Scientist: The target is a carrier domain-containing protein from Sellimonas intestinalis, possibly just one domain of it, and the binder is an 81-residue minibinder.

Target sequence: MSKNDICEKVMGILKQILDYNNGLIPTTYTEEFGERLSSIEFVTFIVEIESEFEIEIDDDDFELNNMDTVEKIANLVTRYLSEEASQ

Starting binder: SGMSILEAYMTEEQRRQVAHLPPRERSVATLRILLDESQAEYARLEPLAAASGETAGVDALKYGIHDAEELLARFERRAAQ

Predicted structure:
């Protein structure tokens, strides 16, 4: 699965949540969206990402600067998928 | 740097309440605080939504609370290891 495929899936999940809260939808994968989600909406976002890619994101990776754009989340997902393939 | 994205949603006072905990316990306590706030908000909003008939917001909140409970259970399991 390419990084672009991962970005498309992550963006799709984000759009669903932002549609519910009438938030502005980012137009690029590098646009910051972090302030557009409440804490509980962010939790929903992460849980849905974990379900989509069948991964469990370690709470050590819940860092503010690593999760505020689609691209950064896609990089994190790529890392987890690569680690699973190596095991 | 170093600040959990979940901690960014807390007040400074709430962050101080958990700051002394080791990382895994701090994640549990942080999520517990946010979950308790969301449950209290749901309890406040639910009768208002029922009276108005505008339920989309409370429905989304209920869904997020369920996901947060799932995530909390996982964090608690990891902290116990």
């Amino acid at each position: 699965m390419s990084k672009n495929d991962i970005c498309e899936k992550v963006m799709g999940i984000l759009k669903q949540i932002l549609d519910y809260n009438n938030g502005l939808i980012p137009t690029t994968y590098t646009e910051e969206f972090g302030e557009r989600l409440s804490s509980i909406e962010f939790v929903t976002f992460i849980v849905e990402i974990e379900s989509e890619f069948e991964i469990e994101i370690d709470d050590d990776d819940f860092e503010l600067n690593n999760m505020d754009t689609v691209e950064k989340i896609a990089n994190l997902v790529t890392r987890y998928l690569s680690e699973e393939a190596s095991q | 740097s170093g600040m959990s994205i979940l901690e960014a949603y807390m007040t400074e006072e709430q962050r101080r309440q958990v700051a002394h905990l080791p990382p895994r316990e701090r994640s549990v306590a942080t999520l517990r605080i946010l979950l308790d706030e969301s449950q209290a908000e749901y309890a406040r909003l639910e009768p208002l939504a029922a009276a108005s008939g505008e339920t989309a917001g409370v429905d989304a909140l209920k869904y997020g609370i369920h996901d947060a409970e799932e995530l909390l259970a996982r964090f608690e399991r990891r902290a116990a290891q």

What is the site like?

Colleague: It combines a largely nonpolar helical face, including target Ile40, Phe42, Val43 and Val47, with a stretch carrying acidic Asp58 and Asp59 and hydrophobic Phe62 and Leu64. All structures and binding outcomes here are computed predictions, with nothing measured at the bench. Each step makes one change to the reference, the best binder so far.

Scientist: Does changing Leu34 to Tyr, in binder helix 3, weaken binding?

Colleague: Yes, it is predicted to weaken it greatly. Both side chains rest against target Ser39, but with Tyr, binder Ser27 and Arg78 lose their packing on target Asp59 and Asp58. Binder Tyr9 gains a hydrogen bond to the target's Gly34 backbone, yet the bulky ring may disturb the overall fit.

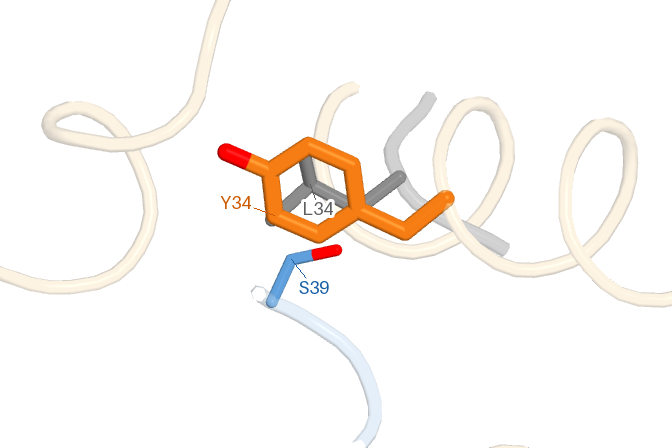
Leu34 to Tyr beside target Ser39, with the old side chain gray, the new one orange and target residues blue. These views use one predicted model apiece and draw its polar contacts as dashes; the text counts only contacts that most of the models share.

Scientist: With Leu71 to Phe, in helix 4, is binding tightened or loosened?

Colleague: Loosened a great deal, by the look of the prediction. Phe touches target Val43 and Phe62 as Leu does, but contacts shift near the binder's N-terminus: Met3 loses its backbone hydrogen bond with target Leu64, and Ile5 leaves target Met67. The rigid ring probably crowds a space shared with other binder residues.

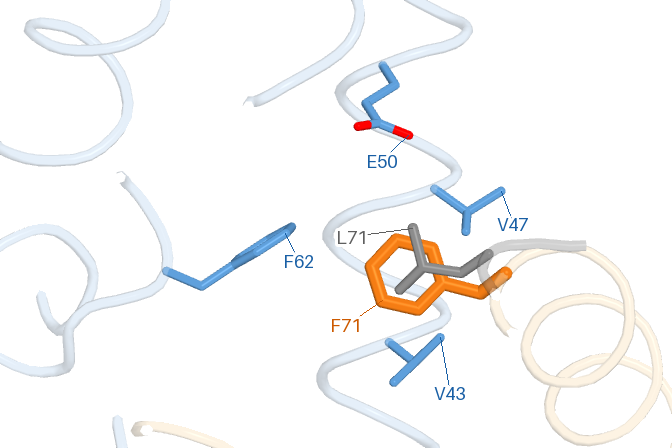
Leu71 to Phe, with target Val43, Val47, Glu50 and Phe62.

Scientist: What happens to affinity when Phe75 to Trp is introduced, a turn further along?

Colleague: Predicted affinity rises, and this becomes the reference. Trp keeps the packing on target Asp59 and Phe62, while binder Leu71 loses touch with target Val43 and Phe62. No new partner explains the gain, but the broader, somewhat more polar indole may suit this border between acidic and aromatic surface.

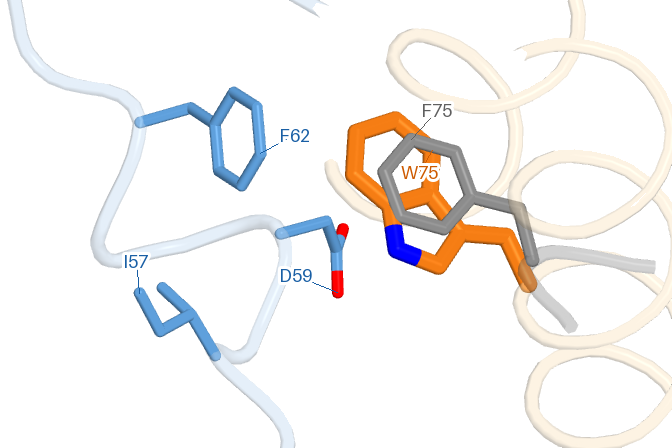
Phe75 to Trp, with target Ile57, Asp59 and Phe62.

Scientist: True or false: the Ser38 to Leu variant, in helix 3, binds about as well as the reference?

Colleague: False; it is predicted to bind far worse. Both residues touch target Ile40, and binder Leu71 even regains target Phe62, so the contacts leave the drop unexplained. Leucine against isoleucine sounds attractive, but there may be room only for something small.

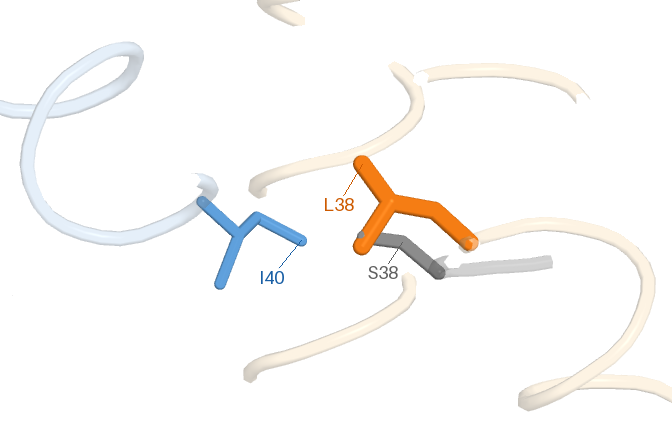
Ser38 to Leu beside target Ile40.

Scientist: Is binding stronger or weaker with Met3 to Asn, in the binder's opening loop?

Colleague: Neither; it is computed to be about equal, so Met stays. This position hydrogen-bonds to target Leu64 backbone to backbone, which Asn does too. Binder Ser4 loses its hydrogen bond to the target's Phe62 backbone, at no apparent cost.

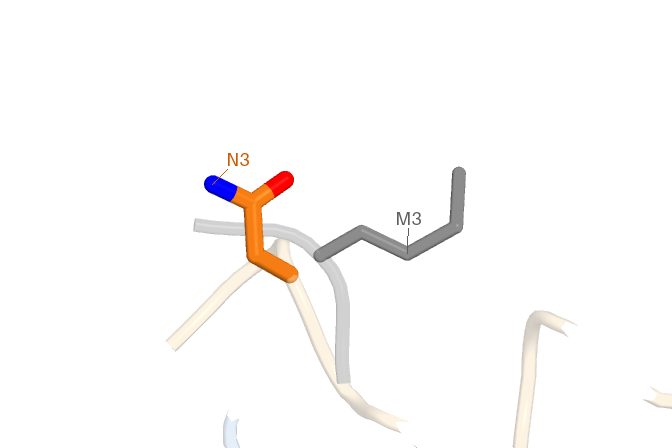
Met3 to Asn, with no target residue near enough to be drawn.

Scientist: Would you call its neighbor's change, Ser4 to Ile, better, worse or a tie?

Colleague: Worse, in predicted binding. Ser hydrogen-bonds to the backbone of target Phe62, whereas Ile can only lean against that residue. The previous step loses the same bond harmlessly, so a branched, nonpolar side chain may also be awkward in this loop.

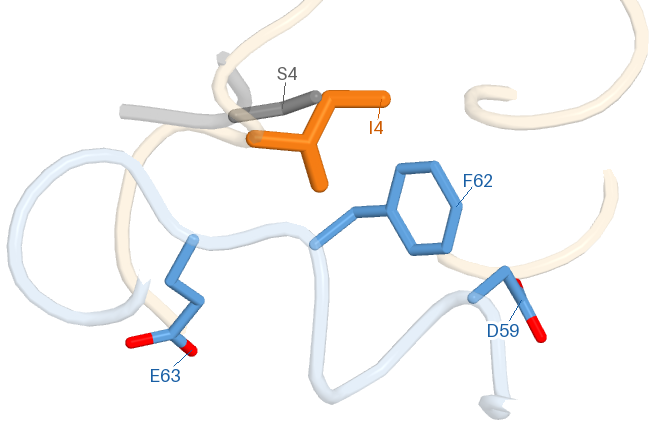
Ser4 to Ile, with target Asp59, Phe62 and Glu63.

Scientist: Does Leu34 to Ala weaken binding?

Colleague: Yes, the prediction is weaker, though less severely than with Tyr. Ala scarcely reaches target Ser39, which Leu covers. Binder Gly2 and Ile5 pick up contacts with target Glu63, while Ser4 loses its hydrogen bond. With both larger and smaller replacements losing, this spot seems to suit a medium-sized side chain.

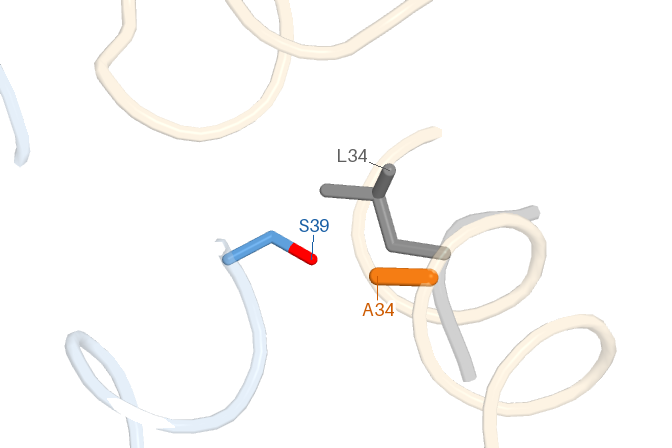
Leu34 to Ala beside target Ser39.

Scientist: Does Ala60 to Val, in helix 4, tighten or loosen binding?

Colleague: Seemingly neither, according to the prediction, so Ala remains. Both sit against target Tyr20, although with Val the backbone of binder Ala56 loses a hydrogen bond to that tyrosine. This contact appears peripheral and tolerant of a little extra bulk.

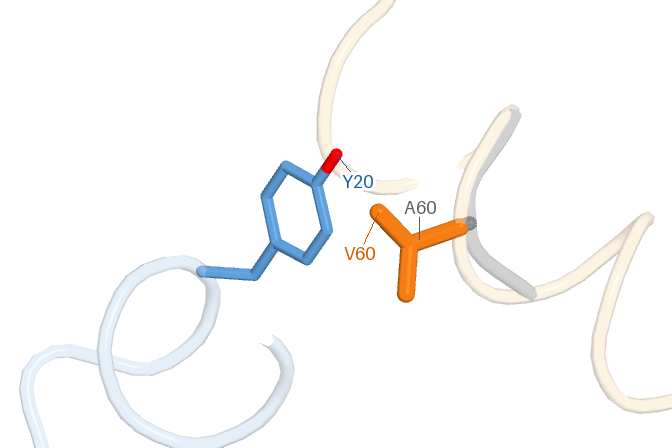
Ala60 to Val beside target Tyr20.

Scientist: What does Ser38 to Trp do to affinity?

Colleague: Predicted affinity falls. Where Ser touches only target Ile40, Trp also reaches Ser39 and Val43 and hydrogen-bonds to Ser39. Binder Leu61 gains target Ile40 too, but binder Tyr9 comes away from target Leu37, and binder Leu34 from Ser39. The ring seems to make its contacts at its neighbors' expense. They may soften the penalty relative to Leu, but little Ser beats both.

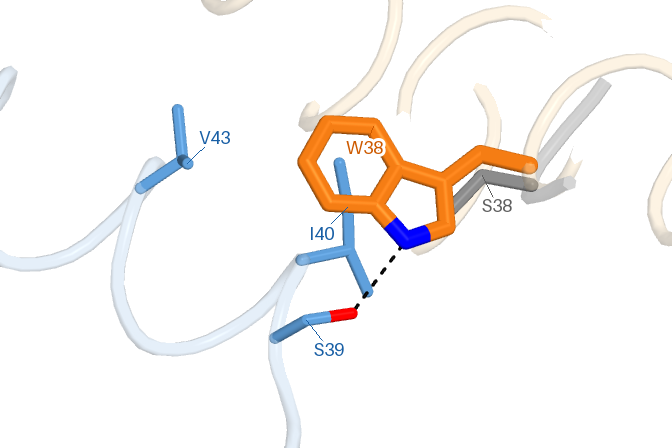
Ser38 to Trp, with target Ser39, Ile40 and Val43.

Scientist: Suppose I claim that Asp67 to Leu, in helix 4, leaves binding about the same. True or false?

Colleague: False; the variant is predicted to bind better and becomes the reference, keeping Trp75. Asp hydrogen-bonds to target Thr44 and lies against Val47. Leu gives up the bond and packs on both, while binder Ile65 and Leu71 gain contact with target Ile40 and Val47, respectively. A carboxylate is plausibly a poor match beside a valine and near the target's acidic Glu48.

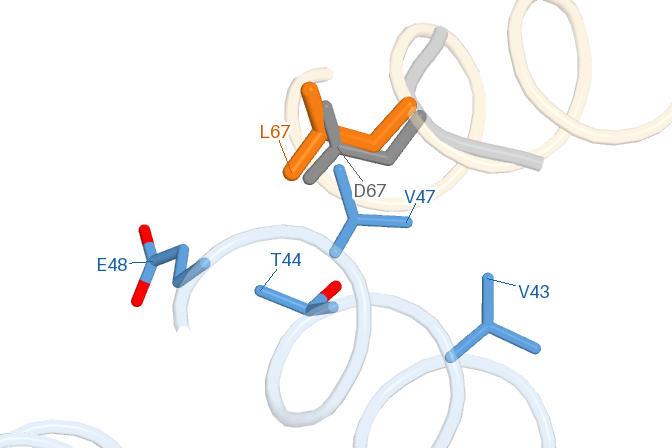
Asp67 to Leu, with target Val43, Thr44, Val47 and Glu48.

Scientist: Stronger or weaker binding for Leu35 to Val, in helix 3?

Colleague: Neither; the two are modelled as about equal, and Leu stays. Neither side chain keeps a consistent contact with the target. Binder Ala68 now touches target Val43, to no evident benefit.

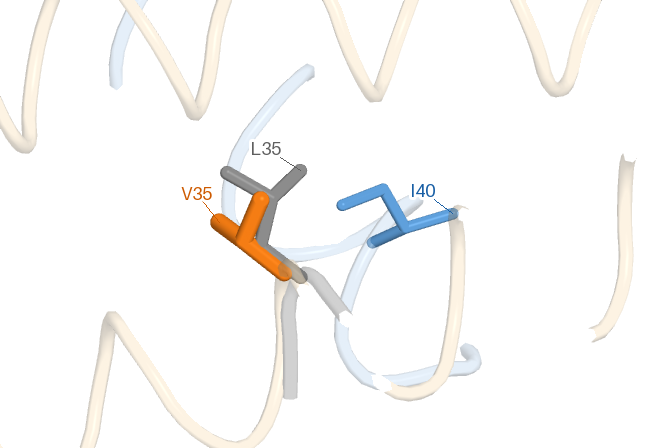
Leu35 to Val, with target Ile40.

Scientist: How does Leu67 to Ala rate: better, worse or tie?

Colleague: A predicted tie, so Leu is kept. Ala still touches target Val47 but not Thr44. Binder Ile65 and Leu71 lose their recently gained contacts, while others form, including binder Tyr63 against target Glu48. Since so small a residue matches Leu, the earlier gain probably owes more to removing Asp than to adding bulk.

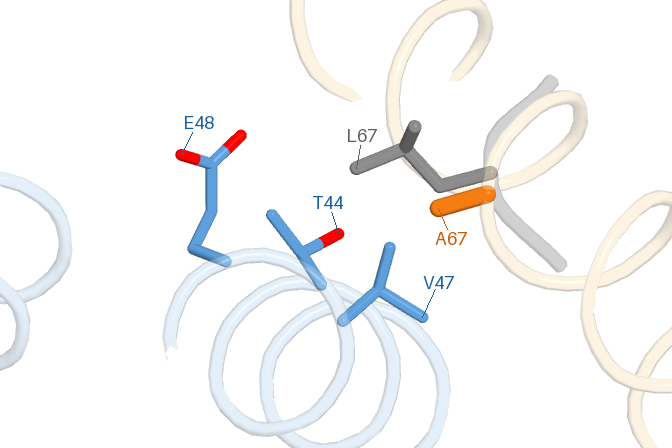
Leu67 to Ala, with target Thr44, Val47 and Glu48.

Scientist: Is binding weakened by Ser27 to Asn, in helix 3?

Colleague: No, predicted binding looks unaffected, and Ser remains. Asn preserves both the packing and the hydrogen bond with target Asp59. A hydroxyl and an amide can each donate to a carboxylate, which likely makes them interchangeable here.

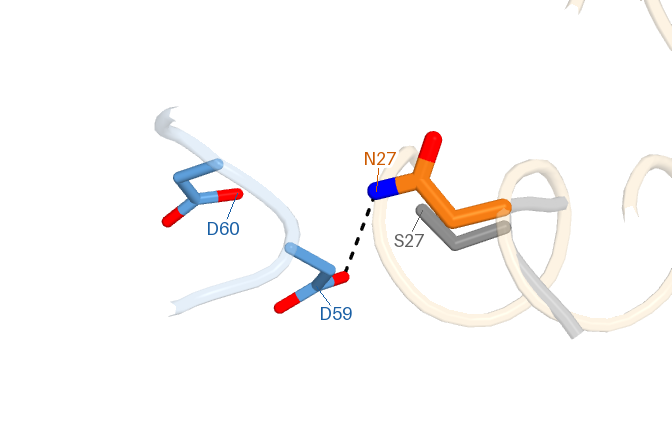
Ser27 to Asn, with target Asp59 and Asp60.

Scientist: With Ile5 to Leu, in helix 1, is the hold tighter or looser?

Colleague: Apparently neither in the model, so Ile stays. Ile nestles among target Phe42, Phe62, Leu64 and Met67. Leu trades the Leu64 contact for Glu63 and keeps the rest, including a backbone hydrogen bond with Phe62. This hydrophobic patch seems to accept either shape.

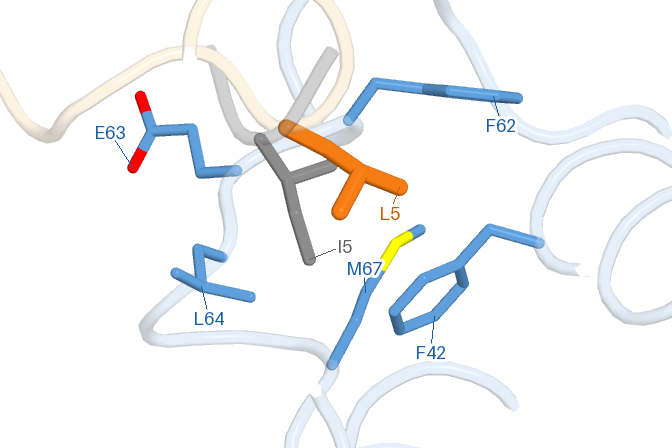
Ile5 to Leu, with target Phe42, Phe62, Glu63, Leu64 and Met67.

Scientist: And what happens to affinity with Ile5 to Lys?

Colleague: Predicted affinity holds steady, leaving the reference as it is. Lys gives up packing on target Phe62 and Met67, but still lies along Phe42 and Leu64 and adds a hydrogen bond to the target's Gly34 backbone. Its hydrocarbon stem probably stands in for Ile while its charged tip finds a polar partner. The backbone bond with Phe62 survives both replacements.

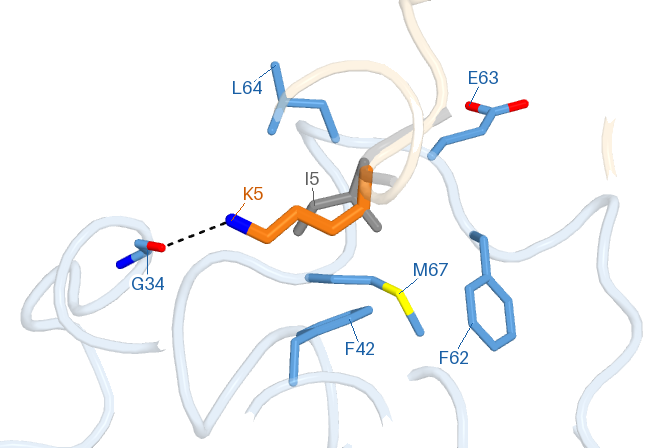
Ile5 to Lys, with target Gly34, Phe42, Phe62, Glu63, Leu64 and Met67.

Scientist: The Ala43 to Glu variant, in binder helix 3, binds about as well as the reference. True or false?

Colleague: True, as predicted binding goes, and Ala is retained. Neither residue makes lasting contact with the target, so the added charge is presumably too distant to matter.

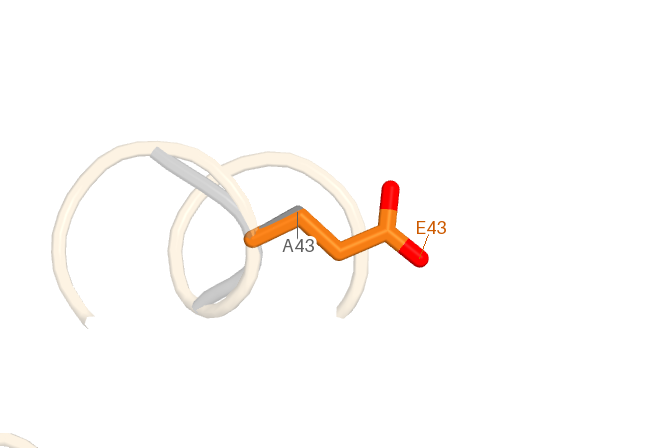
Ala43 to Glu, with no target residue close enough to be drawn.

Scientist: Which word fits binding with Arg24 to Val, also in helix 3: stronger or weaker?

Colleague: Neither; it is expected to be about equal, and Arg stays. Arg forms salt bridges with target Asp58 and Asp59, whereas Val only grazes Asp59. Those bridges may be worth little because water competes for the charges, or because binder Arg78 also pairs with these acids.

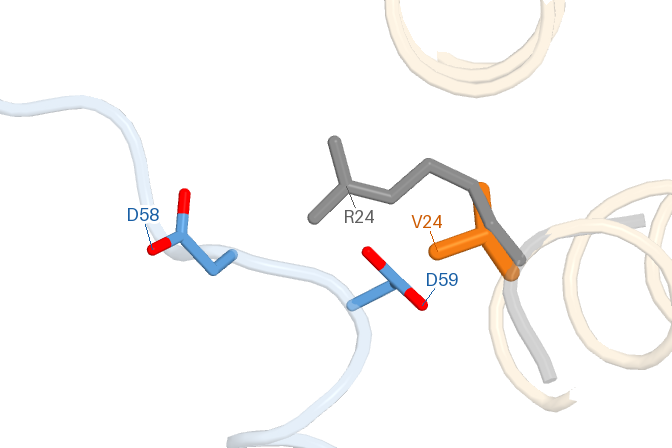
Arg24 to Val, with target Asp58 and Asp59.

Scientist: Better, worse or tie for Leu35 to Arg?

Colleague: A tie in predicted binding, so Leu is kept. Like Leu and Val, Arg finds no regular partner on the target. A positive charge seems to gain nothing from this acidic protein without a carboxylate in reach.

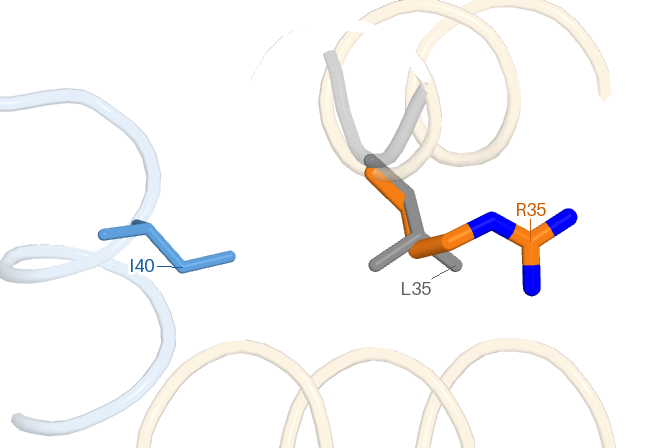
Leu35 to Arg, with target Ile40.

Scientist: Which design is best overall?

Colleague: The one combining Phe75 to Trp and Asp67 to Leu. It is predicted to bind far better than the start, with a confidently modelled interface.

Its sequence: SGMSILEAYMTEEQRRQVAHLPPRERSVATLRILLDESQAEYARLEPLAAASGETAGVDALKYGIHLAEELLARWERRAAQ

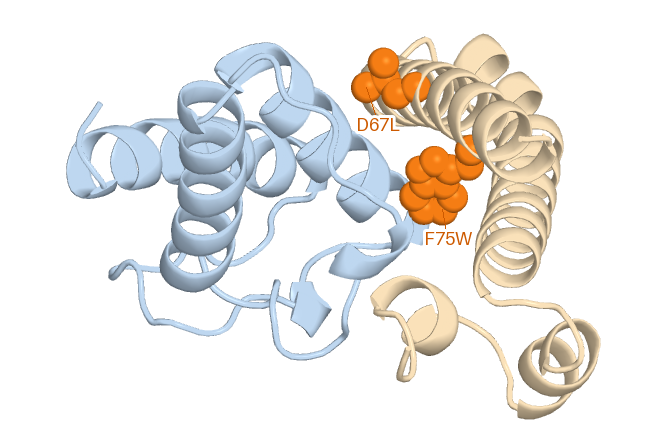
The whole final complex, with the target pale blue, the binder pale orange and the side chains that differ from the start as orange spheres.

Scientist: So what does this target want from a binder?

Colleague: The predictions favor nonpolar cover sized to the space available. On the binder, that means Trp75 over target Asp59 and Phe62, Leu71 against Val47, Leu34 against Ser39, and a nonpolar residue at 67, where Leu and Ala do about equally well. Small Ser is preferred at 38, facing target Ile40, and at 4 in the loop.

Binder Ile5, Leu6 and Tyr9 cover the region around target Phe42, with position 5 also accepting Leu or Lys. Ser or Asn at 27 donates a hydrogen bond to target Asp59. Binder Arg74 pairs with target Glu50, and Arg78 with Asp58 and Asp59, though these arginines, like Leu6 and Tyr9, go untested. Binder positions 3, 24, 35, 43 and 60 tolerate the replacements tried.

The predictions argue against Asp at 67, Ile at 4, Leu or Trp at 38, Phe at 71, and either Tyr or Ala at 34. On this surface, they favor a side chain that fits alongside its neighbors over one that simply touches more of the target.